Substitutions in a minibinder against a Planctomycetaceae protein

The target is a carboxypeptidase regulatory-like domain-containing protein from Planctomycetaceae.

Target sequence: MTAIFPIVLAGCGGSDDSYQGPTGTVSGIVKLDGSPLTEKANITFLSSEGFVATGQTDSSGNFTLTSKGSQQIPVGKYNVAVAPAAPAGASDDPSKYMDADGNTIEQEVIKTKIPASASNPGASGITKEVTEGEQKIEIELKS

Starting binder sequence: DELPYFIKYAKKLIKKILKILEERGYEEEFEEYIRVLKALLEYLKDVEEERKYEDEEEKDKRYKELRNLFDFLRFFNQGLKEYLKKKQ

The predicted pose of the binder on its target:
């Protein structure tokens, strides 16, 4: 069950804009307990080859992934994380969230219906396969 | 240019998470995610090098991606702290 993520970045260093292999375009929907997620969430796909793709859900739970500004997502197996997005008007200044030594500055707990396990790799284990061509991926979360 | 600050804080946050997992003896339980977090550190090193050659449009797209990644890491860290409090 546990996916083994080789340390591709350490050995090759190349999984970015030089990628020449097959790609797909990925859209999808996030559901919570069978219903579309209505709060804004950040979706992160992380591959064992070091590819990173991200997206944000709309008010109907729909998202589209991009990687390095492109909708062409490298084919492969991805670990998926779903986290609540920052509230509207939240500061873009990282020093509001961490001090100069890298310690997190205490923040109000983000109130969310998204289960903590959805962004916690030790508890969730959500994986999805990106294949060549257009696809829709459904992410189901259980509270 | 705020991108170097986001990279700096993202790397520090990842390193703090890795330190917590390793000091608390969770290496086996979180093995897969420790590998992903280490890969993210290498990714951020690549971004630091690549940005030297990016134009302003490319840098703006990179900034948006890194801000989203930083938000994810903050929420992950919050959840991990809550998880570890319950384990004690």
């Amino acid at each position: 069950m546990t996916a083994i993520f080789p340390i591709v970045l350490a050995g090759c260093g190349g999984s970015d804009d030089s990628y020449q292999g097959p790609t797909g375009t990925v859209s999808g929907i996030v559901k919570l307990d069978g219903s579309p997620l209505t709060e804004k969430a950040n979706i992160t796909f992380l591959s064992s080859e070091g590819f990173v793709a991200t997206g944000q859900t709309d008010s109907s739970g729909n998202f589209t992934l991009t990687s390095k500004g492109s909708q062409q997502i490298p084919v492969g197996k991805y670990n998926v994380a779903v986290a609540p997005a920052a509230p509207a008007g939240a500061s873009d200044d990282p020093s509001k969230y961490m001090d100069a030594d890298g310690n997190t500055i205490e923040q109000e707990v983000i109130k969310t219906k998204i289960p903590a396990s959805a962004s916690n790799p030790g508890a969730s284990g959500i994986t999805k396969e990106v294949t060549e061509g257009e696809q829709k991926i459904e992410i189901e979360l259980k509270s | 240019d705020e991108l170097p600050y986001f990279i700096k804080y993202a790397k520090k946050l990842i390193k703090k998470i890795l330190k917590i997992l390793e000091e608390r003896g969770y290496e086996e339980e979180f093995e897969e995610y420790i590998r992903v977090l280490k890969a993210l550190l290498e990714y951020l090193k690549d971004v630091e090098e690549e940005r030297k050659y990016e134009d302003e449009e490319e840098k703006d797209k990179r900034y948006k991606e890194l801000r989203n990644l930083f938000d994810f890491l903050r929420f992950f860290n919050q959840g991990l702290k809550e998880y570890l409090k319950k384990k004690q």

Every structure and binding effect described here is computed, and none has been measured.

What do the binder substitutions K61E+G79V do to the starting design?

Result: The mutant comes out ahead in the prediction and becomes the best design so far. The starting binder cannot be placed reliably on the target, so there are no earlier contacts to compare. In the binder's third helix, V79 now rests against target A116, while E61 only grazes target G69. Valine offers a nonpolar surface that glycine lacks, which may suit the alanine opposite, but the two substitutions share the credit.

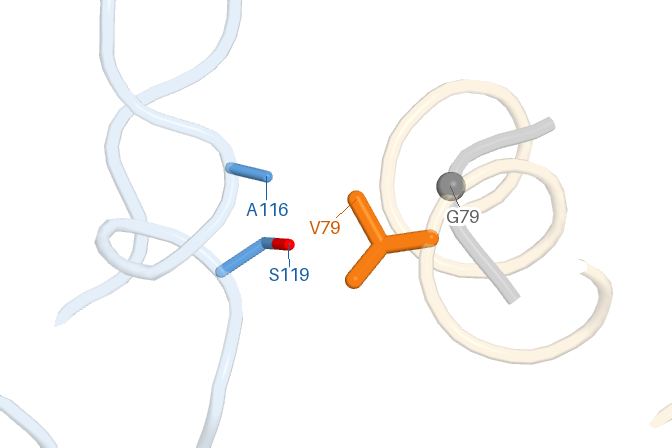
G79V near target A116 and S119, with the old side chain gray, the new one orange and target residues blue. In every panel, a dashed line is a polar contact in that particular model; some don't hold up in repeat predictions, and the text doesn't count them.

How does F6M+E61K compare with that design?

Result: The pair is predicted to be neutral and is not kept. In the first helix, F6 has no stable target partner, and M6 merely brushes target P94. Restoring K61 removes the faint contact with target G69. This hints that V79 matters more than E61 in the earlier gain, although the reversal is not tested alone.

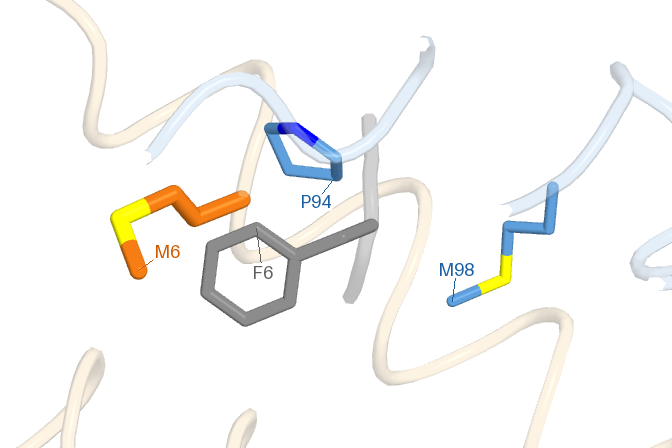
F6M beside target P94 and M98.

What happens with K12L+E50D?

Result: This pair is predicted to be beneficial, and both are carried forward. K12, in the first helix, makes no lasting contact, whereas L12 lies against target M98 and G102, a plausible home for a nonpolar side chain. In a binder loop, E50 gives up its salt bridge to target K68, and D50 meets target D17. Binder V47 and R62 now engage target K68 and binder A39 reaches target L46, while binder R35 and D71 lose their contacts with target S48 and N42, respectively. The gain cannot be assigned to either substitution alone.

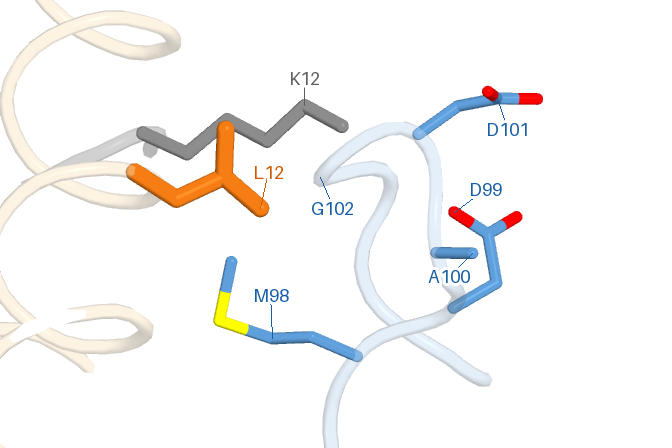
K12L near target M98 through G102, with the old binder superimposed on the new pose.

Does K16R make a difference?

Result: It is predicted to be harmless but brings no gain, so K16 stays. From the first helix, either side chain hydrogen bonds to N103 in a target loop. Arginine loses the contact with target G102 and otherwise seems to do the same job.

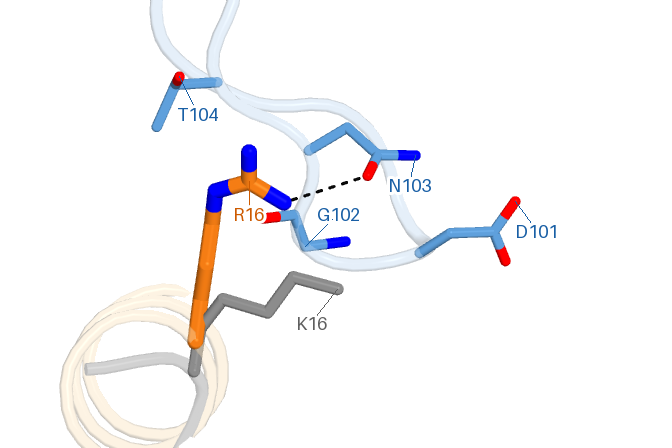
K16R alongside target G102 and N103.

What follows from D50Y+R62K?

Result: The mutant comes out behind in the prediction and is dropped. Y50 hardly reaches target D17, the partner of D50. In the third helix, K62 still touches target K68 but lacks the hydrogen bond that R62 makes to its backbone. Binder A39 and F70 also lose contact with target L46 and Y97, though binder E32 gains a hydrogen bond to target N79. Arginine's longer reach may matter, but the tyrosine could equally be responsible.

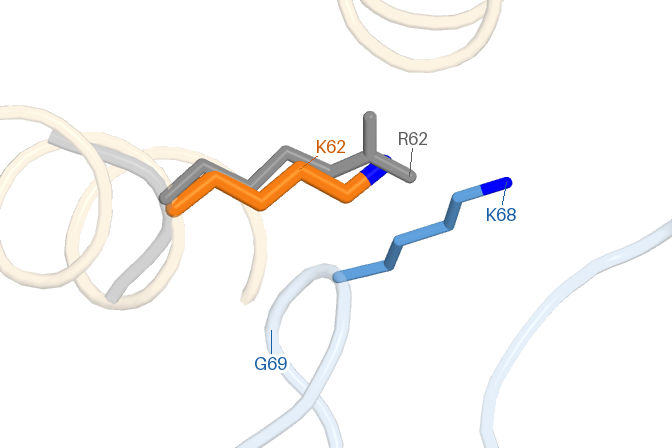
R62K next to target K68 and G69.

How does the third helix respond to F70W?

Result: The mutant comes out level in the prediction, and F70 remains. Phenylalanine sits against target P94, Y97 and M98. Tryptophan keeps P94 and Y97 but loses M98. Elsewhere, binder L69 picks up target T54 as binder A39 and V47 release target L46 and K68. The larger ring appears to fit without adding anything.

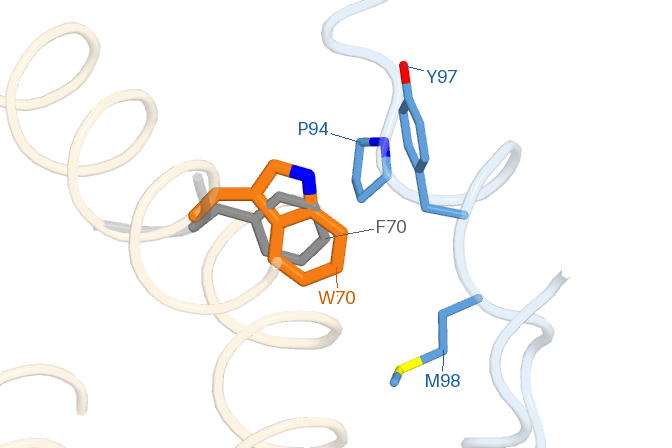
F70W facing target P94, Y97 and M98.

What is the effect of E65Q+L69H, also in the third helix?

Result: The pair is predicted to be strongly deleterious and is discarded. The binder no longer has a dependable position on the target. E65 had hydrogen bonded to target T66 and to the backbone of target S67, K68 and G69. A carboxylate is well suited to a loop's backbone NH groups, and neutral glutamine may serve them poorly. L69 had no consistent target contact, but a polar histidine there could disturb packing, so the cause remains unresolved.

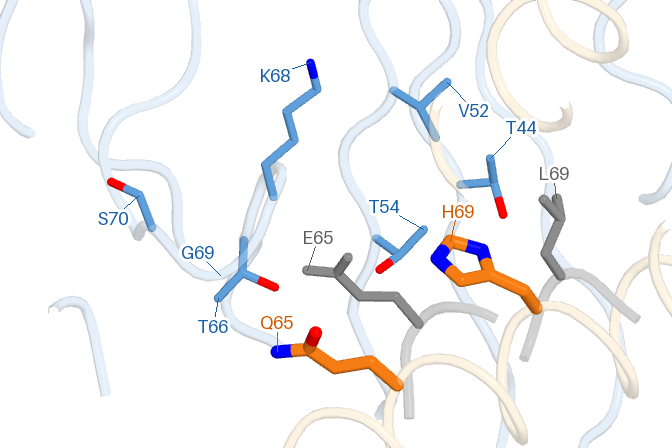
E65Q+L69H with target V52, T54, T66, K68 and G69.

What does Y43K do in the second helix?

Result: This mutant comes out far behind in the prediction, so Y43 is retained. The tyrosine lies against target V52 and K68, and with lysine no trustworthy arrangement of the complex emerges. Likely reasons are the loss of a broad ring over the valine and the arrival of a positive charge beside the target's lysine.

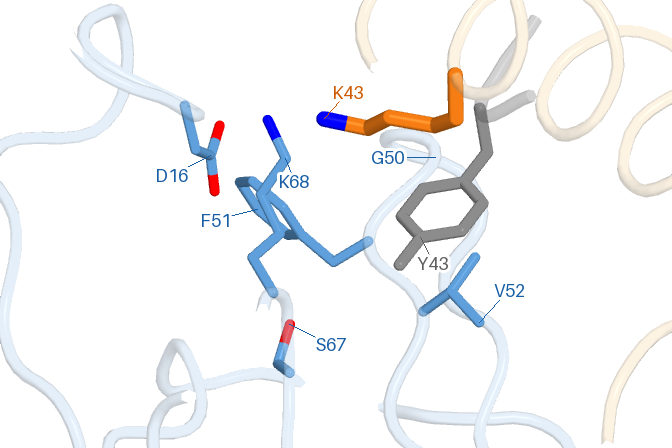
Y43K near target V52, S67 and K68.

How does N68Q fare in the third helix?

Result: It is predicted to be neutral and is not adopted. N68 touches target N42, with a backbone hydrogen bond, and also bonds to target Q56. Glutamine keeps the N42 interactions, reaches target G55 and trades the Q56 bond for one to target T54, while binder A39 loses target L46. The longer amide seems to exchange contacts of similar worth.

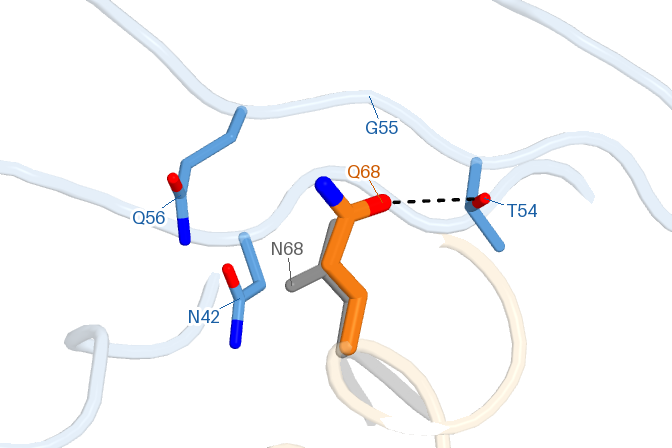
N68Q among target N42, T54, G55 and Q56.

What about F72W, one helical turn further on?

Result: The prediction puts it level with the best design so far, and F72 stays. Phenylalanine contacts target A81 and P121. Tryptophan adds target T44 and L46 and a hydrogen bond to the backbone of target S119, and binder L40 replaces A39 against target L46. The contacts do not explain the lack of gain.

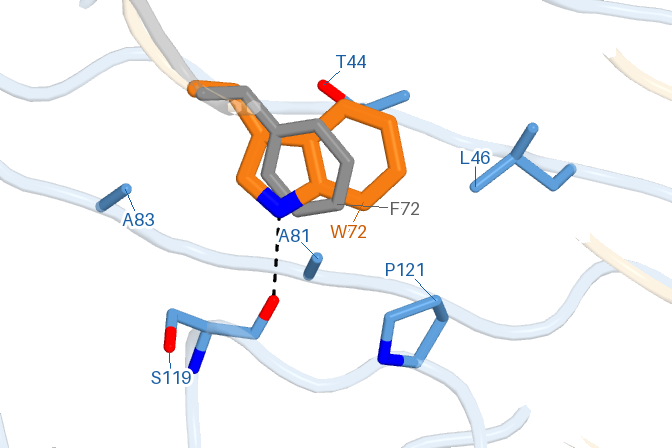
F72W with target T44, L46, A81, S119 and P121.

What comes of N68R?

Result: The substitution is predicted to be helpful and joins the best design so far. Arginine gives up the asparagine's hydrogen bonds, but stretches along target N42, T54, G55 and Q56 and bonds to target T54 and T66. Binder E61 also gains a hydrogen bond to T66. Since glutamine reaches T54 without benefit, the advantage may lie in covering more of these strands and reaching T66.

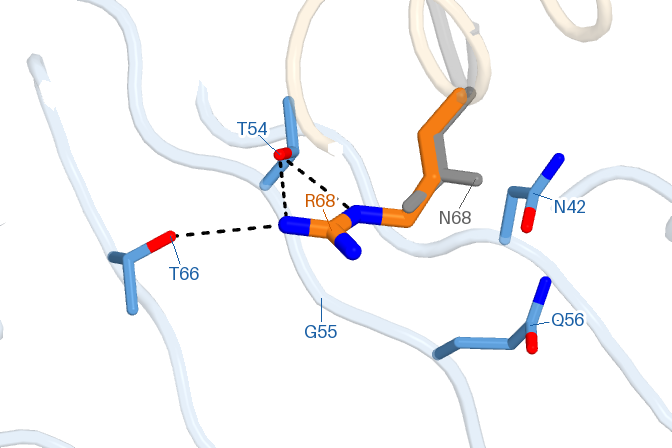
N68R with target N42, T54, G55, Q56 and T66.

Where does Y5A+E32S leave the design?

Result: The pair is predicted to be neutral, and neither is kept. In the first helix, alanine loses the tyrosine's hydrogen bonds to target D93 and S95 and most of its contact with target P94. In the second, where E32 has no regular partner, S32 bonds to target N120 and touches G122. Binder D50 gains a salt bridge to target K68, and binder F72 loses target A81. Gains and losses may cancel.

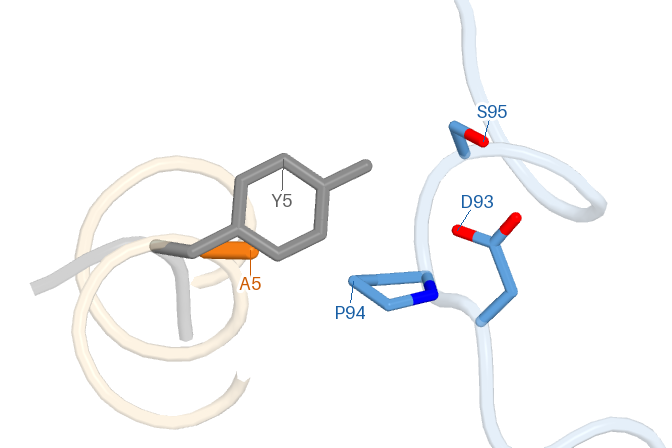
Y5A beside target D93, P94 and S95.

How does K16S affect the design?

Result: It is predicted to be harmless, with no advantage, and K16 again remains. Serine loses the hydrogen bond to target N103 and only skims target G102. With lysine, arginine and serine all faring alike, that bond probably contributes little.

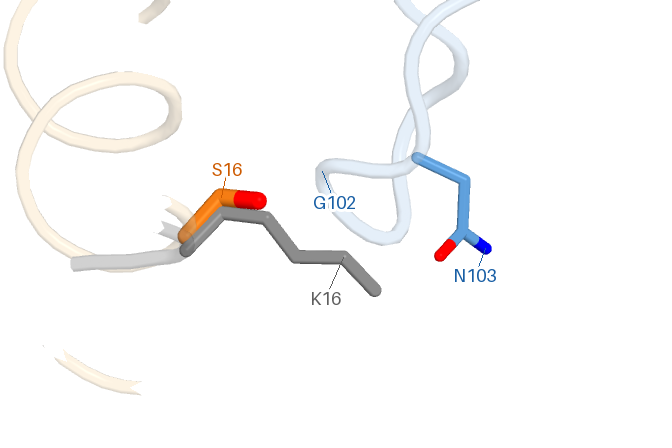
K16S near target G102 and N103.

What happens when the third helix takes F75R?

Result: The substitution is predicted to be harmful and is rejected. F75 nestles among target A83, P84, I110, T112 and S119. Arginine keeps only A83 and P84, and binder Q78 loses its hydrogen bond to the backbone of target I110. A flexible, charged side chain is probably a poor replacement for a ring on this largely nonpolar patch.

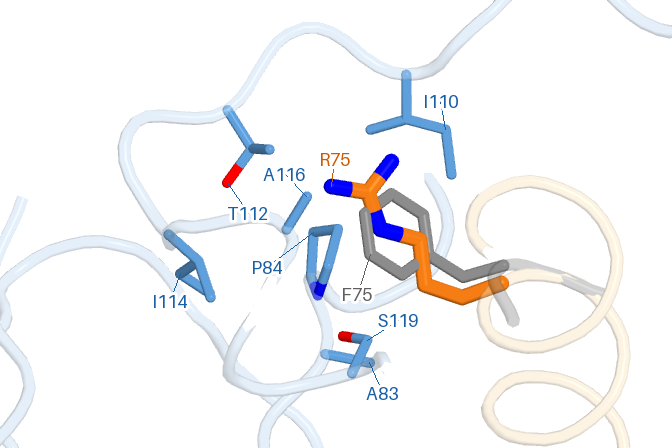
F75R among target A83, P84, I110, T112 and S119.

What does V36L change in the second helix?

Result: The mutant comes out ahead in the prediction, and L36 is carried forward. Valine touches only target L46, while leucine extends to target N79 and P121 as well. The added length plausibly fills space between the target's strands and the loop bearing P121.

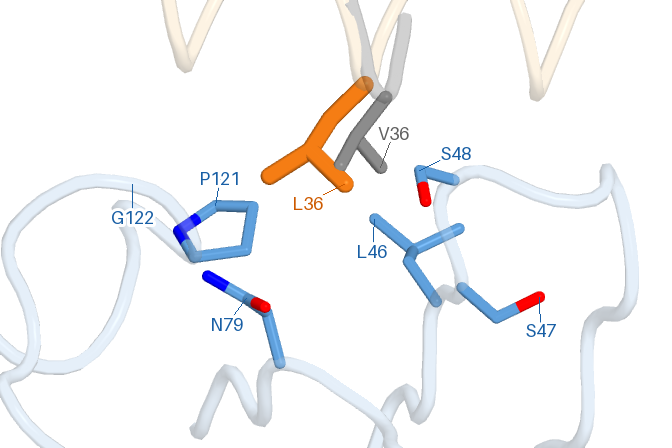
V36L with target L46, N79 and P121.

How does Y33T, in the same helix, turn out?

Result: It is predicted to be strongly beneficial and is kept. Tyrosine simply leans on target N120. Threonine hydrogen bonds to N120 and to the backbone of target G122 while fitting against N120 and P121, and binder L36 gains contact with target S47. A hydroxyl held near the helix may let this target loop settle closer than a bulky ring allows.

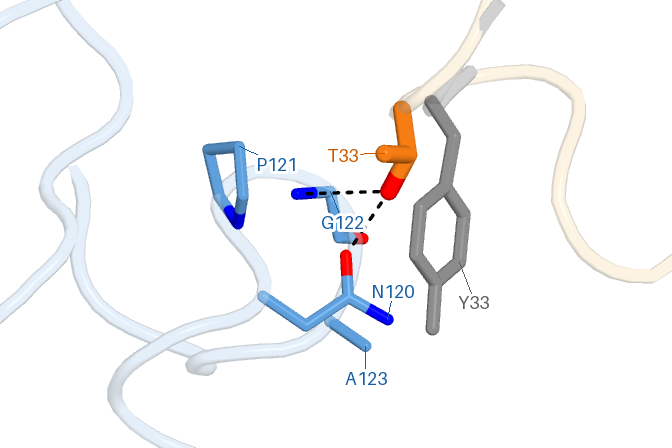
Y33T beside target N120, P121, G122 and A123.

What is the outcome of D71F+F75Y in the third helix?

Result: The mutant comes out even in the prediction and is set aside. D71 scarcely meets target N42 and A86, whereas F71 sits against target A86 and Y97. Y75 keeps the partners of F75 except target T112. Binder F6 gains target D92, but hydrogen bonds from binder Y5 to target S95 and from binder Q78 to target I110 disappear, as does the packing of binder T33 against target N120. Set beside F75R, this suggests that position 75 accepts another ring more readily than a charge, though F71 could mask a cost.

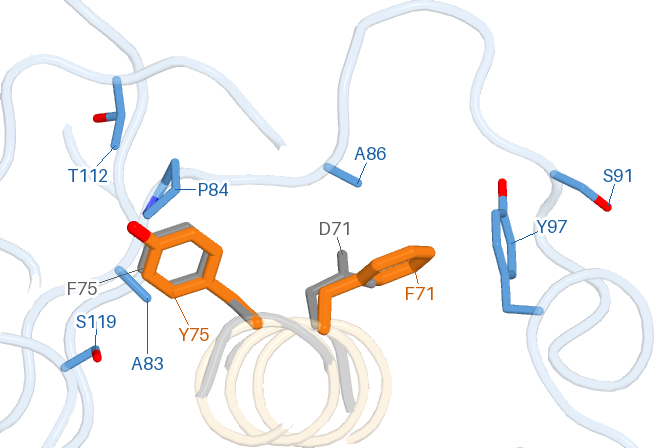
D71F+F75Y with target A83, P84, A86, Y97, T112 and S119.

Does L41I alter the prediction?

Result: It is predicted to be neutral, and L41 stays. Neither side chain engages the target consistently from this spot in the second helix. Binder F72 gains contact with target L46 and binder T33 loses its packing against target N120, with no evident net effect.

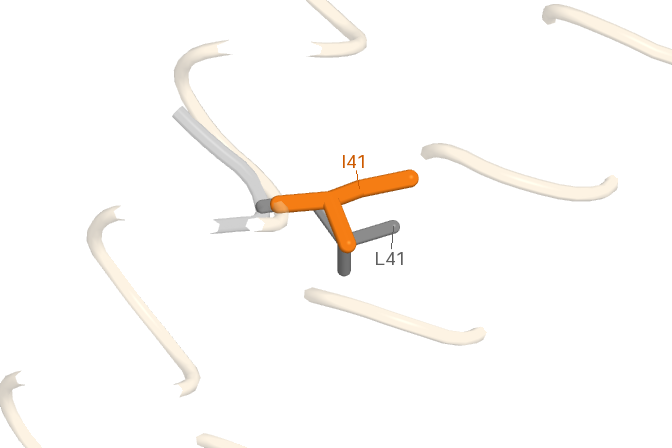
L41I, with no target residue near enough to be drawn.

The best design overall is the one reached with Y33T. It carries K12L+Y33T+V36L+E50D+K61E+N68R+G79V, comes out far ahead of the start in the prediction, and has a confidently modelled interface.

Final binder sequence: DELPYFIKYAKLLIKKILKILEERGYEEEFEETIRLLKALLEYLKDVEEDRKYEDEEEKDERYKELRRLFDFLRFFNQVLKEYLKKKQ

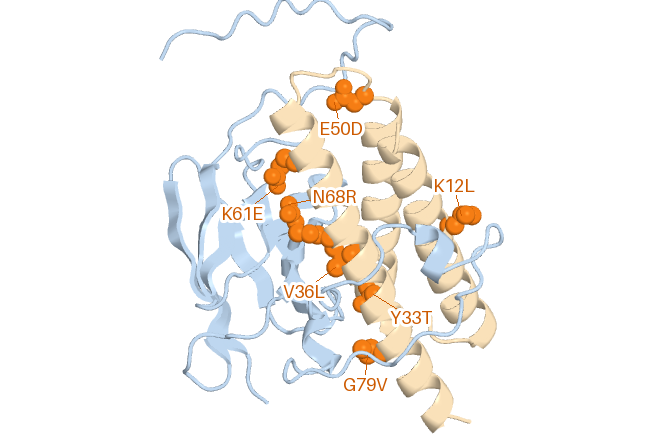
The final complex, with the target pale blue, the binder pale orange and side chains that differ from the start as orange spheres.

What does this target want from a binder?

In the binder's second helix, the predictions favor a small hydrogen-bonding threonine at 33 against the target's N120 to G122 loop, a leucine at 36 spanning target L46 and P121, and a tyrosine at 43 over target V52 and K68. In the third helix, they favor a long arginine at 68 reaching target T54 and T66, and an aromatic ring at 75 against target A83, P84 and I110. Binder F70 and F72 cover nonpolar patches around target Y97 and P121, where tryptophan adds no predicted benefit.

Other preferences rest on paired substitutions and are less certain: binder E65 and R62 bonding to the backbone around target K68, L69 beside target V52, and V79 against target A116. The first helix lies along target P94 and M98, but L12 no longer makes a regular contact in the final model, and position 16 is tolerant. The predictions disfavor replacing the rings at 43 or 75 with positively charged side chains, as well as the pairs E65Q+L69H and D50Y+R62K.